# A minibinder against a thioredoxin domain-containing protein from Actinomycetota

A phenylalanine on a β-strand marks this site on a thioredoxin domain-containing protein from Actinomycetota. With a loop leucine and a helix valine, it forms a nonpolar patch bordered by polar side chains.

Target sequence: MAQSQTPEALAFKASTVDGAAFDAASLSGKPVVFWFWAPWCTVCRAESPDVAKVAAELKGKVTFIGIAGLGSVPDMQAFVFETGTGDFIHLADSDGSLWARFGVVAQPSFVFVTPSGQVQEFTGGLGADDLRTVATQLLVA

Starting binder sequence: QEHKVYRPVILFTQKGAEGKIELWVLAKDLTSPDPDAYDQLKIGVFDNRRDMERAQDEYRRRYMDQ

In silico complex, binder last:
Amino acid sequence: MAQSQTPEALAFKASTVDGAAFDAASLSGKPVVFWFWAPWCTVCRAESPDVAKVAAELKGKVTFIGIAGLGSVPDMQAFVFETGTGDFIHLADSDGSLWARFGVVAQPSFVFVTPSGQVQEFTGGLGADDLRTVATQLLVA
Amino acid sequence: QEHKVYRPVILFTQKGAEGKIELWVLAKDLTSPDPDAYDQLKIGVFDNRRDMERAQDEYRRRYMDQ
């Protein structure tokens, strides 16, 4: 009963870049990292090995979700394949509503959602050490 | 009186009361023997994004671009 309330930040549904339905309410109570990227973004592509590395290291502890925008779905699919980030889910924000929901105005950006639903936002890229530190220190505390 | 020395790692924002914007820094505590000692330090609370971004830029310039 007390656990049925979905945090507002996670009260959305979306499609993955592969067209599968995704309900973000399923992330409630979990530490989450949203990674916002665009398929044409060279900074996003350059940091993708570090994102993939940290996502793999924290698998089972922190959930990583990509939110792709500002491009076509085929280009998003190509980005995921080329960067090797397919071991976590990527959502297609084709209408821009997810980027707008989180106030994201630049790529790349990270949004951290704590198990209690607190939202913490960072604009810009992160290297692996910084991303690991933030994911563990902001989401576990 | 406690004296701590910090290395700022990342500036982040979160939603405050009544739609205000809180600016925070995650900072490594260099005075602690614990290699994983970090604190979240509130920089300020702002009514609008422009004032928050101005404070963020000033903080970055003063403490992070050195």
């Amino acid at each position: 009963m007390a656990q049925s309330q979905t945090p507002e930040a996670l009260a959305f549904k979306a499609s993955t870049v592969d067209g599968a339905a995704f309900d973000a309410a399923s992330l409630s109570g979990k530490p989450v990292v949203f990674w916002f990227w665009a398929p044409w973004c060279t900074v996003c592509r350059a940091e993708s090995p570090d994102v993939a590395k940290v996502a793999a290291e924290l698998k089972g502890k922190v959930t990583f979700i990509g939110i792709a925008g500002l491009g076509s779905v085929p280009d998003m699919q190509a980005f995921v394949f080329e960067t090797g980030t397919g071991d976590f889910i990527h959502l297609a924000d084709s209408d821009g509503s997810l980027w707008a929901r989180f106030g994201v105005v630049a790529q790349p950006s990270f949004v951290f959602v704590t198990p209690s639903g607190q939202v913490q936002e960072f604009t810009g890229g992160l290297g692996a050490d910084d991303l690991r530190t933030v994911a563990t220190q902001l989401l576990v505390a | 009186q406690e004296h701590k020395v910090y290395r700022p790692v990342i500036l982040f924002t979160q939603k405050g009361a009544e739609g205000k914007i809180e600016l925070w820094v995650l900072a490594k505590d260099l005075t602690s023997p614990d290699p994983d000692a970090y604190d979240q330090l509130k920089i300020g609370v702002f009514d609008n994004r422009r004032d928050m971004e101005r404070a963020q830029d000033e903080y970055r310039r003063r403490y992070m671009d050195q």

Every structure and effect described here rests on a computed assessment of the interface, not on measurement.

The 66-residue binder began with its first strand alongside the target strand carrying that phenylalanine, F122. Its second and third strands faced the target helix bearing T133, V134 and Q137. Each variant was made from the best design so far, initially the starting design, and compared with it.

## 1. T13P

Binder T13, in the first strand, shared a backbone hydrogen bond with target E121. Proline here was disfavored by the calculation, and the variant could not be placed reliably on the target. Proline lacks an amide hydrogen and fits poorly within a strand, so it probably disturbed the pairing between the two backbones.

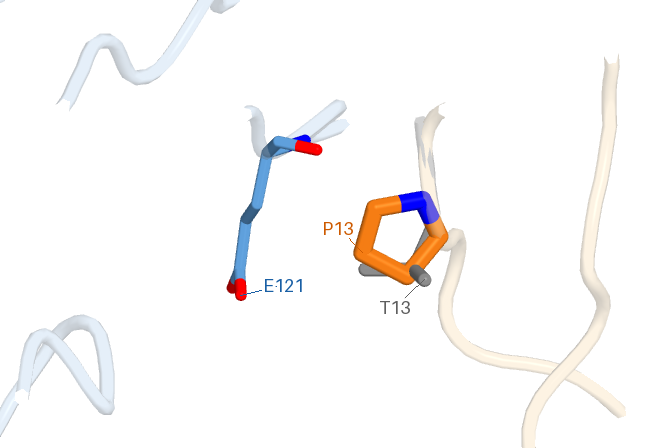
T13P beside target E121, overlaid on the earlier pose, with the old side chain gray, the new one orange and the target blue. The close-ups each come from a single predicted structure, whose polar contacts are dashed; the description keeps to bonds found in a majority of the models.

## 2. R49K

R49, in the binder's first helix, only grazed target G103. Predicted binding was reduced with lysine, and no dependable arrangement of the complex emerged. So faint a contact does not explain the loss, although the unchanged charge suggests that arginine's reach or hydrogen-bonding capacity mattered.

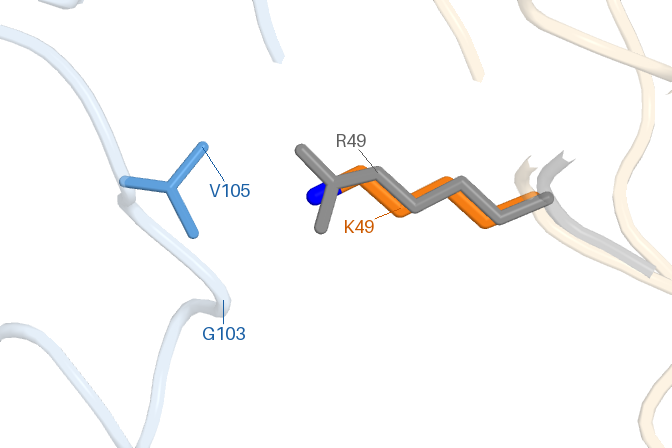
R49K near target G103 and V105, overlaid on the earlier pose.

## 3. D36E

The binder's loop residue D36 brushed target Q137. Lengthening it to glutamate was predicted to be tolerated, without a gain, and the substitution was not kept. E36 made the same marginal contact, so this peripheral position seems to have room for either acid.

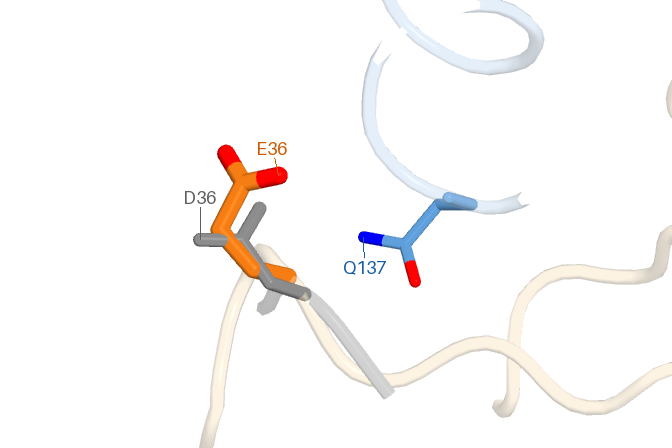
D36E beside target Q137.

## 4. I10R

I10, in the binder's first strand, rested against target F122, L126 and V134. With arginine in its place, the modelled interface deteriorated and the binder's position became uncertain. A guanidinium group is costly to strip of water, and this nonpolar patch probably offered little in return.

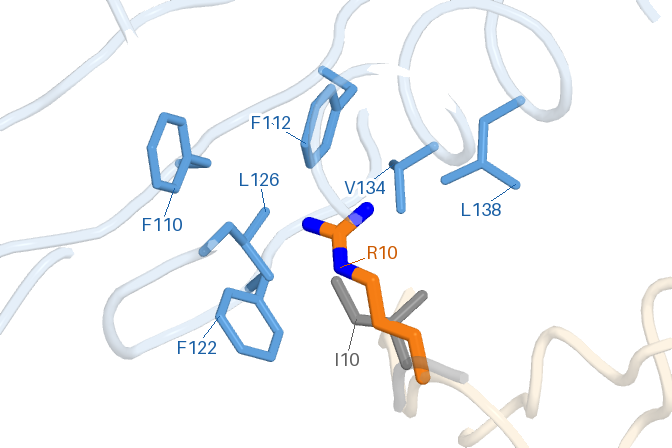
I10R among target F112, F122, L126 and V134, overlaid on the earlier pose.

## 5. Q14E

Further along the same strand, binder Q14 hydrogen-bonded to target Q118 and Q120 and also lay against Q118. The glutamate variant was expected to be a weaker binder, and its contacts could not be assigned. Glutamate keeps glutamine's shape, but its charged side chain cannot donate hydrogen bonds, which may have spoiled the match with the target's amides.

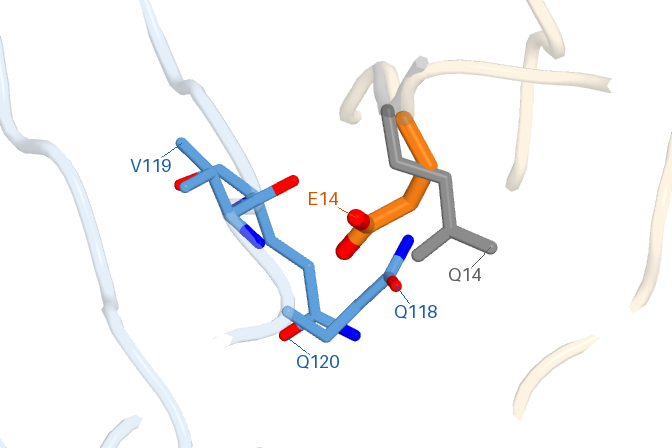
Q14E with target Q118, V119 and Q120, overlaid on the earlier pose.

## 6. I10E

This substitution put an acid where binder I10 met target F122, L126 and V134. It was predicted to be damaging and left no well-defined complex. Since a positive charge had also been disfavored here, the likely problem was burying a charge of either sign.

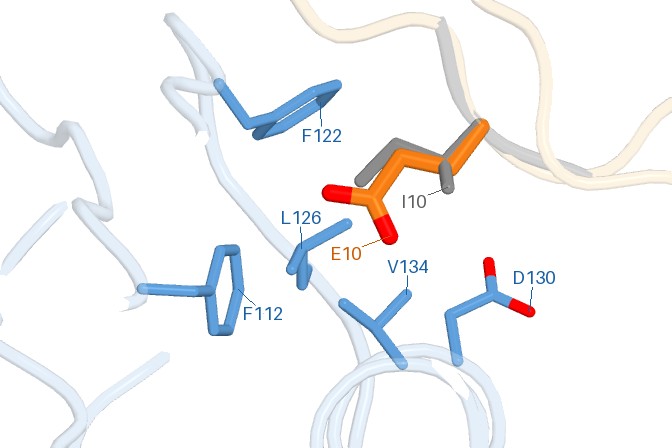
I10E near target F122, L126, D130 and V134, overlaid on the earlier pose.

## 7. F12V

Binder F12 projected from the first strand onto target Q120 and L138. Exchanging it for valine reduced predicted binding, and the variant found no convincing position on the target. Valine is short and branches close to the backbone, so it may have failed to reach the surface that the ring had covered.

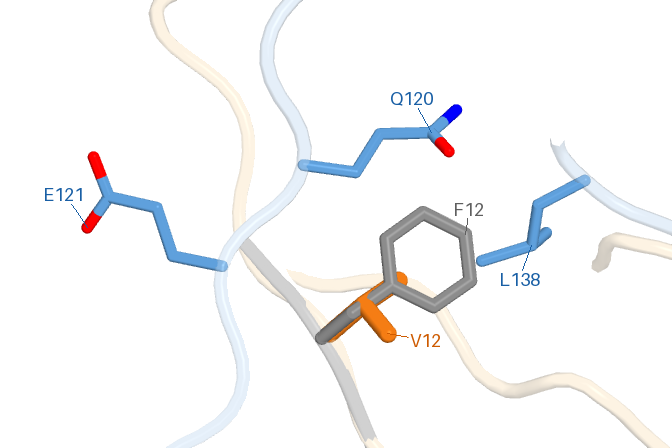
F12V with target Q120, E121 and L138, overlaid on the earlier pose.

## 8. Q14F

An aromatic ring replaced the amide through which binder Q14 bonded to target Q118 and Q120. The calculation disfavored this variant and gave no trustworthy picture of its contacts. Phenylalanine cannot supply those hydrogen bonds. Together with Q14E, the result suggests that a neutral polar group suits this spot better than charge or nonpolar bulk.

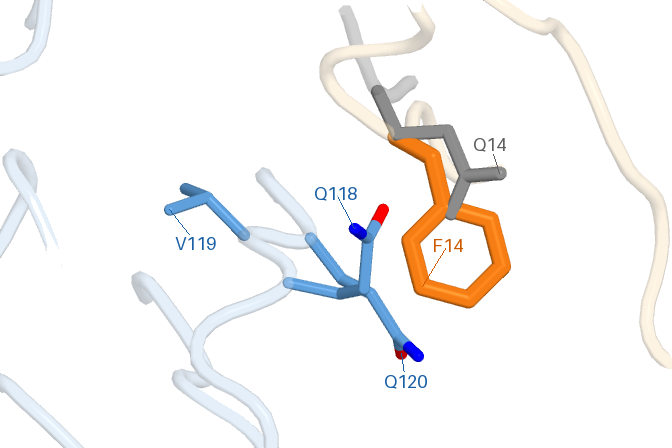
Q14F beside target Q118, V119 and Q120.

## 9. D36G

Binder D36, in light contact with target Q137, was changed to glycine. The modelled interface deteriorated, leaving the placement of the binder in doubt. That light contact hardly accounts for the result. Because glutamate was tolerated, the loop may benefit from an acidic side chain, or glycine may have made it too flexible.

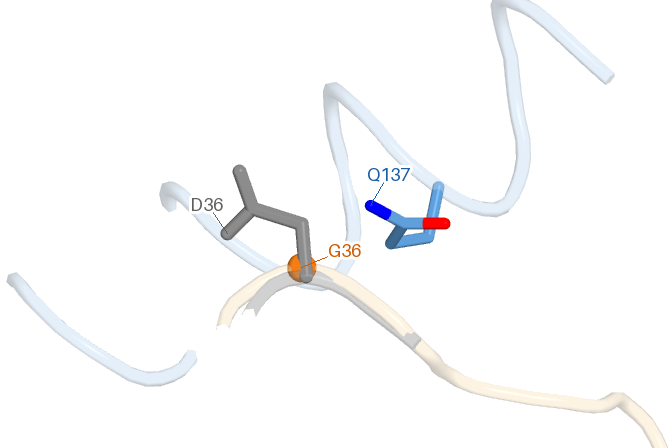
D36G near target Q137, overlaid on the earlier pose.

## 10. K15P

K15, in the binder's first strand, made only glancing contact with target V119. Proline was predicted to be damaging, and no reliable binding geometry was found. As at position 13, the likely cause lies in the backbone, where the proline ring could distort the strand that runs along the target.

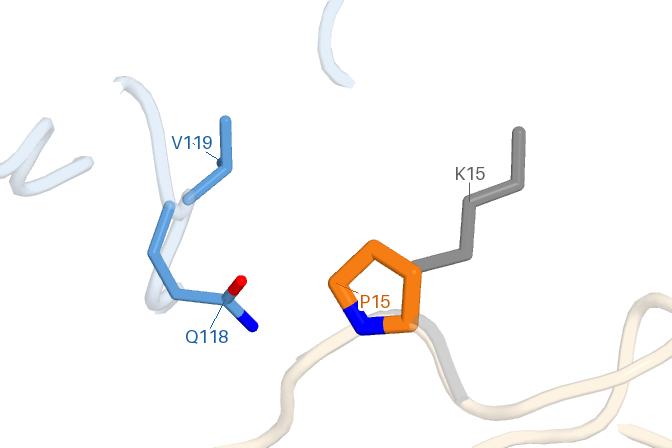
K15P with target Q118 and V119, overlaid on the earlier pose.

## 11. L26K

From the second strand, binder L26 leaned on target V134, Q137 and L138. The lysine variant was expected to bind more weakly, and its orientation on the target was unresolved. Lysine probably brought a charge against a largely nonpolar face while giving up leucine's compact, branched fit.

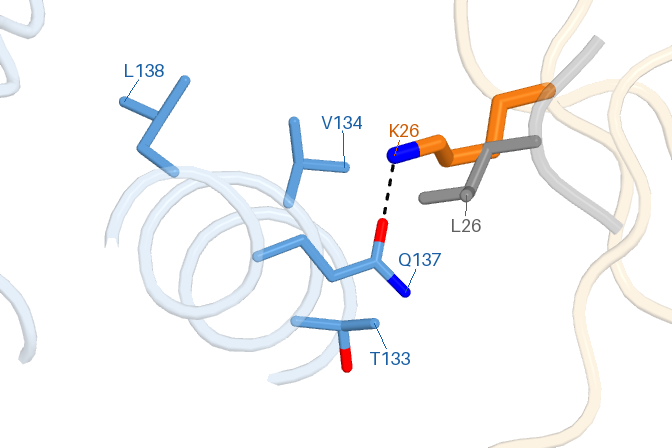
L26K with target T133, V134, Q137 and L138.

## 12. Y38S

Y38, in the binder's third strand, lay across T133 and Q137 of the target helix. Predicted binding was reduced by serine, with no clear set of contacts remaining. A tyrosine ring can span residues one helical turn apart, and serine was presumably too small to do so.

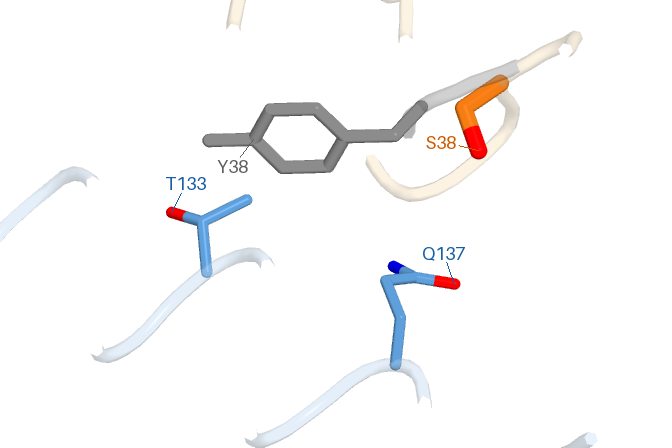
Y38S beside target T133 and Q137.

## 13. F12S

Serine was next placed at binder position 12, where phenylalanine touched target Q120 and L138. This variant was disfavored by the calculation and yielded no credible complex. Like valine, serine probably left the space toward the target unfilled, and it offered even less nonpolar surface.

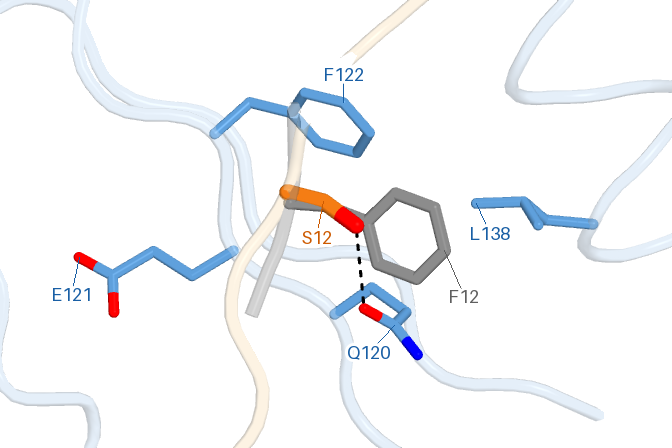
F12S with target Q120, E121, F122 and L138.

## 14. A27L

Binder A27, in the second strand, had no persistent contact with the target. With leucine, predicted binding was essentially unchanged, and the substitution was not retained. L27 made no lasting contact either, probably because it pointed away from the binding face. Elsewhere, binder Q40 lost its packing against target L138 at no evident cost.

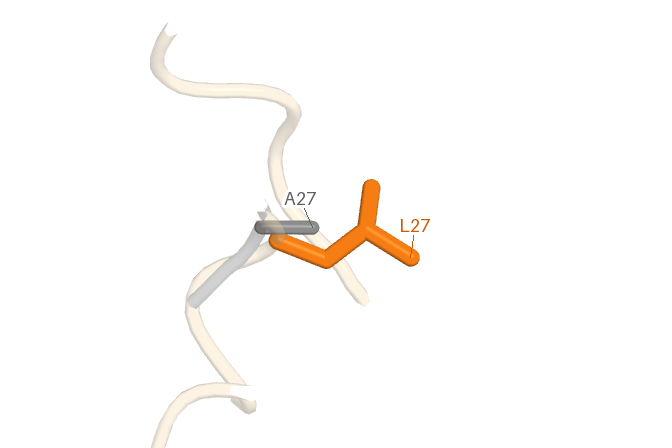
A27L in the binder, with no target residue near enough to be drawn.

## 15. L11I

L11, in the binder's first strand, skimmed target F122. Its isomer isoleucine was predicted to be tolerated but no better, so the starting design remained the best so far. I11 lightly touched target E121 and F122. Side chains alternate sides along a strand, and this one probably faced away from the surface engaged by positions 10 and 12.

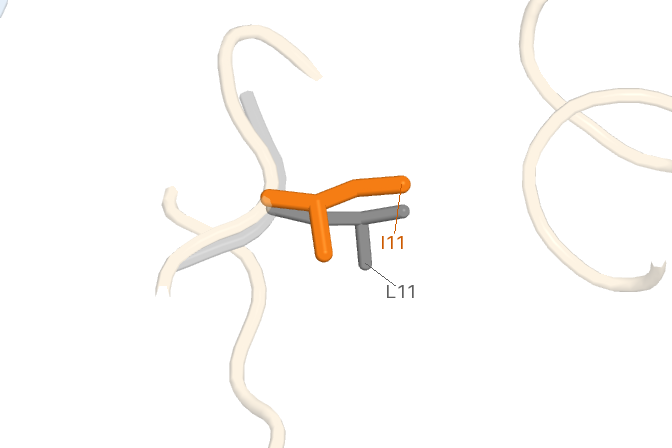
L11I in the binder, with no target residue near enough to be drawn.

## 16. I10K

Lysine took the place of binder I10 against target F122, L126 and V134. The modelled interface deteriorated, and the binder could not be located with confidence. Lysine's hydrocarbon stem apparently did not make up for its charged tip, in keeping with the arginine and glutamate variants.

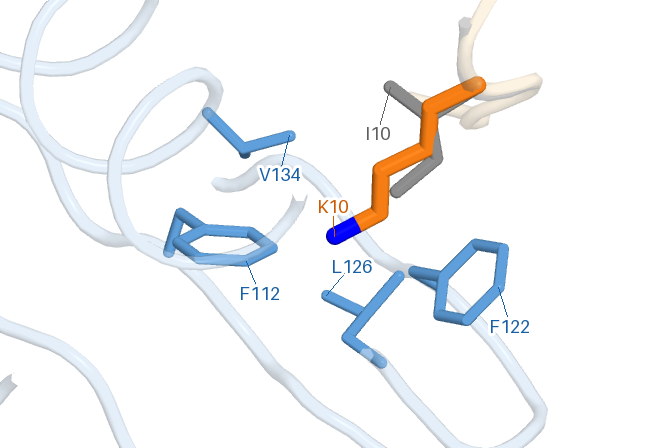
I10K among target F112, F122, L126 and V134, overlaid on the earlier pose.

## 17. F12L

Leucine replaced binder F12, whose ring had rested on target Q120 and L138. The variant was expected to be a much stronger binder and became the best design so far.

L12 kept the contact with Q120 and met target F112 instead of L138. Two hydrogen bonds appeared elsewhere, from binder Q40 to target Q120 and from binder R49 to target T123. Leucine reaches further than valine or serine but is less bulky than phenylalanine. It may therefore have filled the space while letting the two proteins settle into a closer fit.

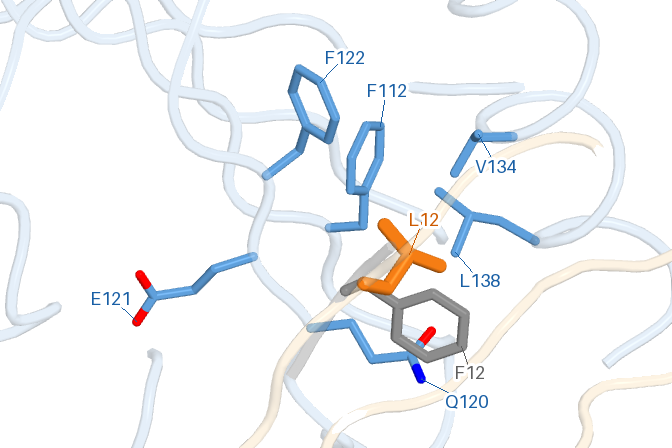
F12L among target F112, Q120, F122, V134 and L138.

## 18. I10V

In the design carrying F12L, valine replaced binder I10, the residue seated on target F122, L126 and V134. Predicted binding was improved, making F12L+I10V the best design so far.

V10 still touched F122 and V134, but contacted target D130 in place of L126. Binder V9 gained packing against target T133, and binder T13 gained a further hydrogen bond to the backbone of target E121. Removing one carbon while keeping a nonpolar, β-branched side chain plausibly let the strand lie more snugly along the target.

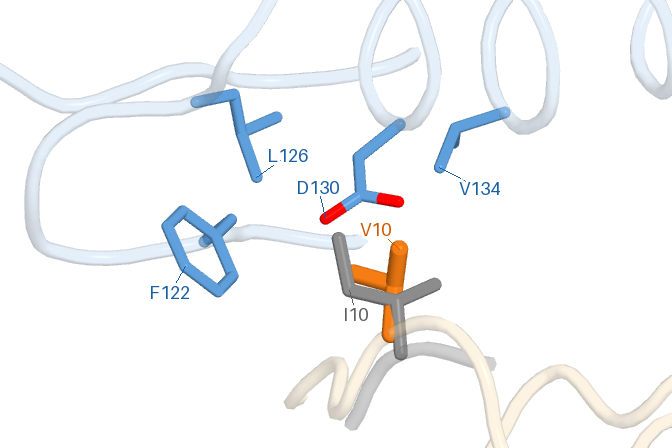
I10V with target F122, L126, D130 and V134.

## 19. V10E

In the doubly substituted binder, glutamate replaced V10, which lay against target F122, D130 and V134. The change was predicted to be severely damaging, and valine was retained. No dependable complex was obtained. Burial of a charge is again the likely cause, perhaps compounded by repulsion from D130.

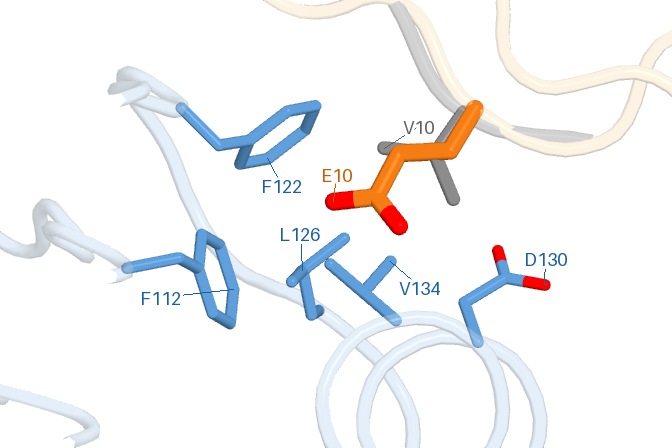
V10E near target F122, L126, D130 and V134, overlaid on the earlier pose.

## The resulting design

The best design overall was F12L+I10V, which was strongly favored by the calculation over the starting design and had a confidently predicted interface.

Final binder sequence: QEHKVYRPVVLLTQKGAEGKIELWVLAKDLTSPDPDAYDQLKIGVFDNRRDMERAQDEYRRRYMDQ

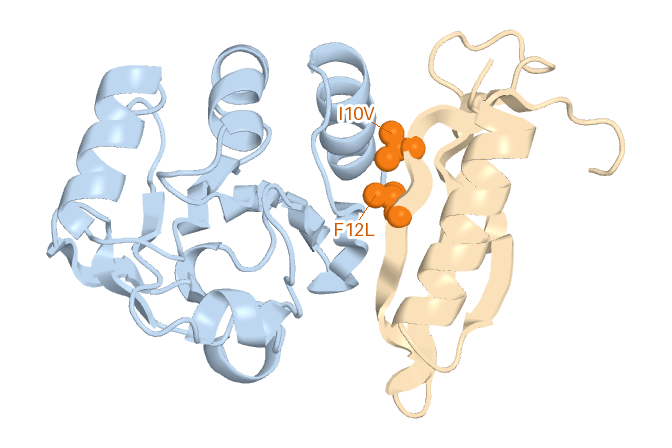
The whole final complex, with the target pale blue, the binder pale orange and the side chains introduced by F12L+I10V as orange spheres.

## What this target wants from a binder

The predictions favor a binder strand that pairs with the target backbone at E121, through binder T13, and presents two nonpolar side chains of the appropriate size. At position 10, against target F122 and V134, valine was preferred to isoleucine, a comparison made only with L12 present. At position 12, against target F112, Q120 and V134, leucine did far better than phenylalanine, whereas valine and serine did worse.

Around this core, the predictions favor keeping leucine at binder position 26 and a large side chain such as tyrosine at 38 to cover the target helix. They also favor glutamine at 14, which hydrogen-bonded to target Q120, and arginine at 49, which in the final complex lay on target V105 and bonded to T123. Binder V9 and Q40 added contacts but were never varied. The substitutions L11I, A27L and D36E made little predicted difference.

On the same computed evidence, a design should avoid charged residues at position 10, lysine at 26 or 49, proline in the pairing strand, glutamate or phenylalanine at 14, small side chains at 12 or 38, and glycine at loop position 36.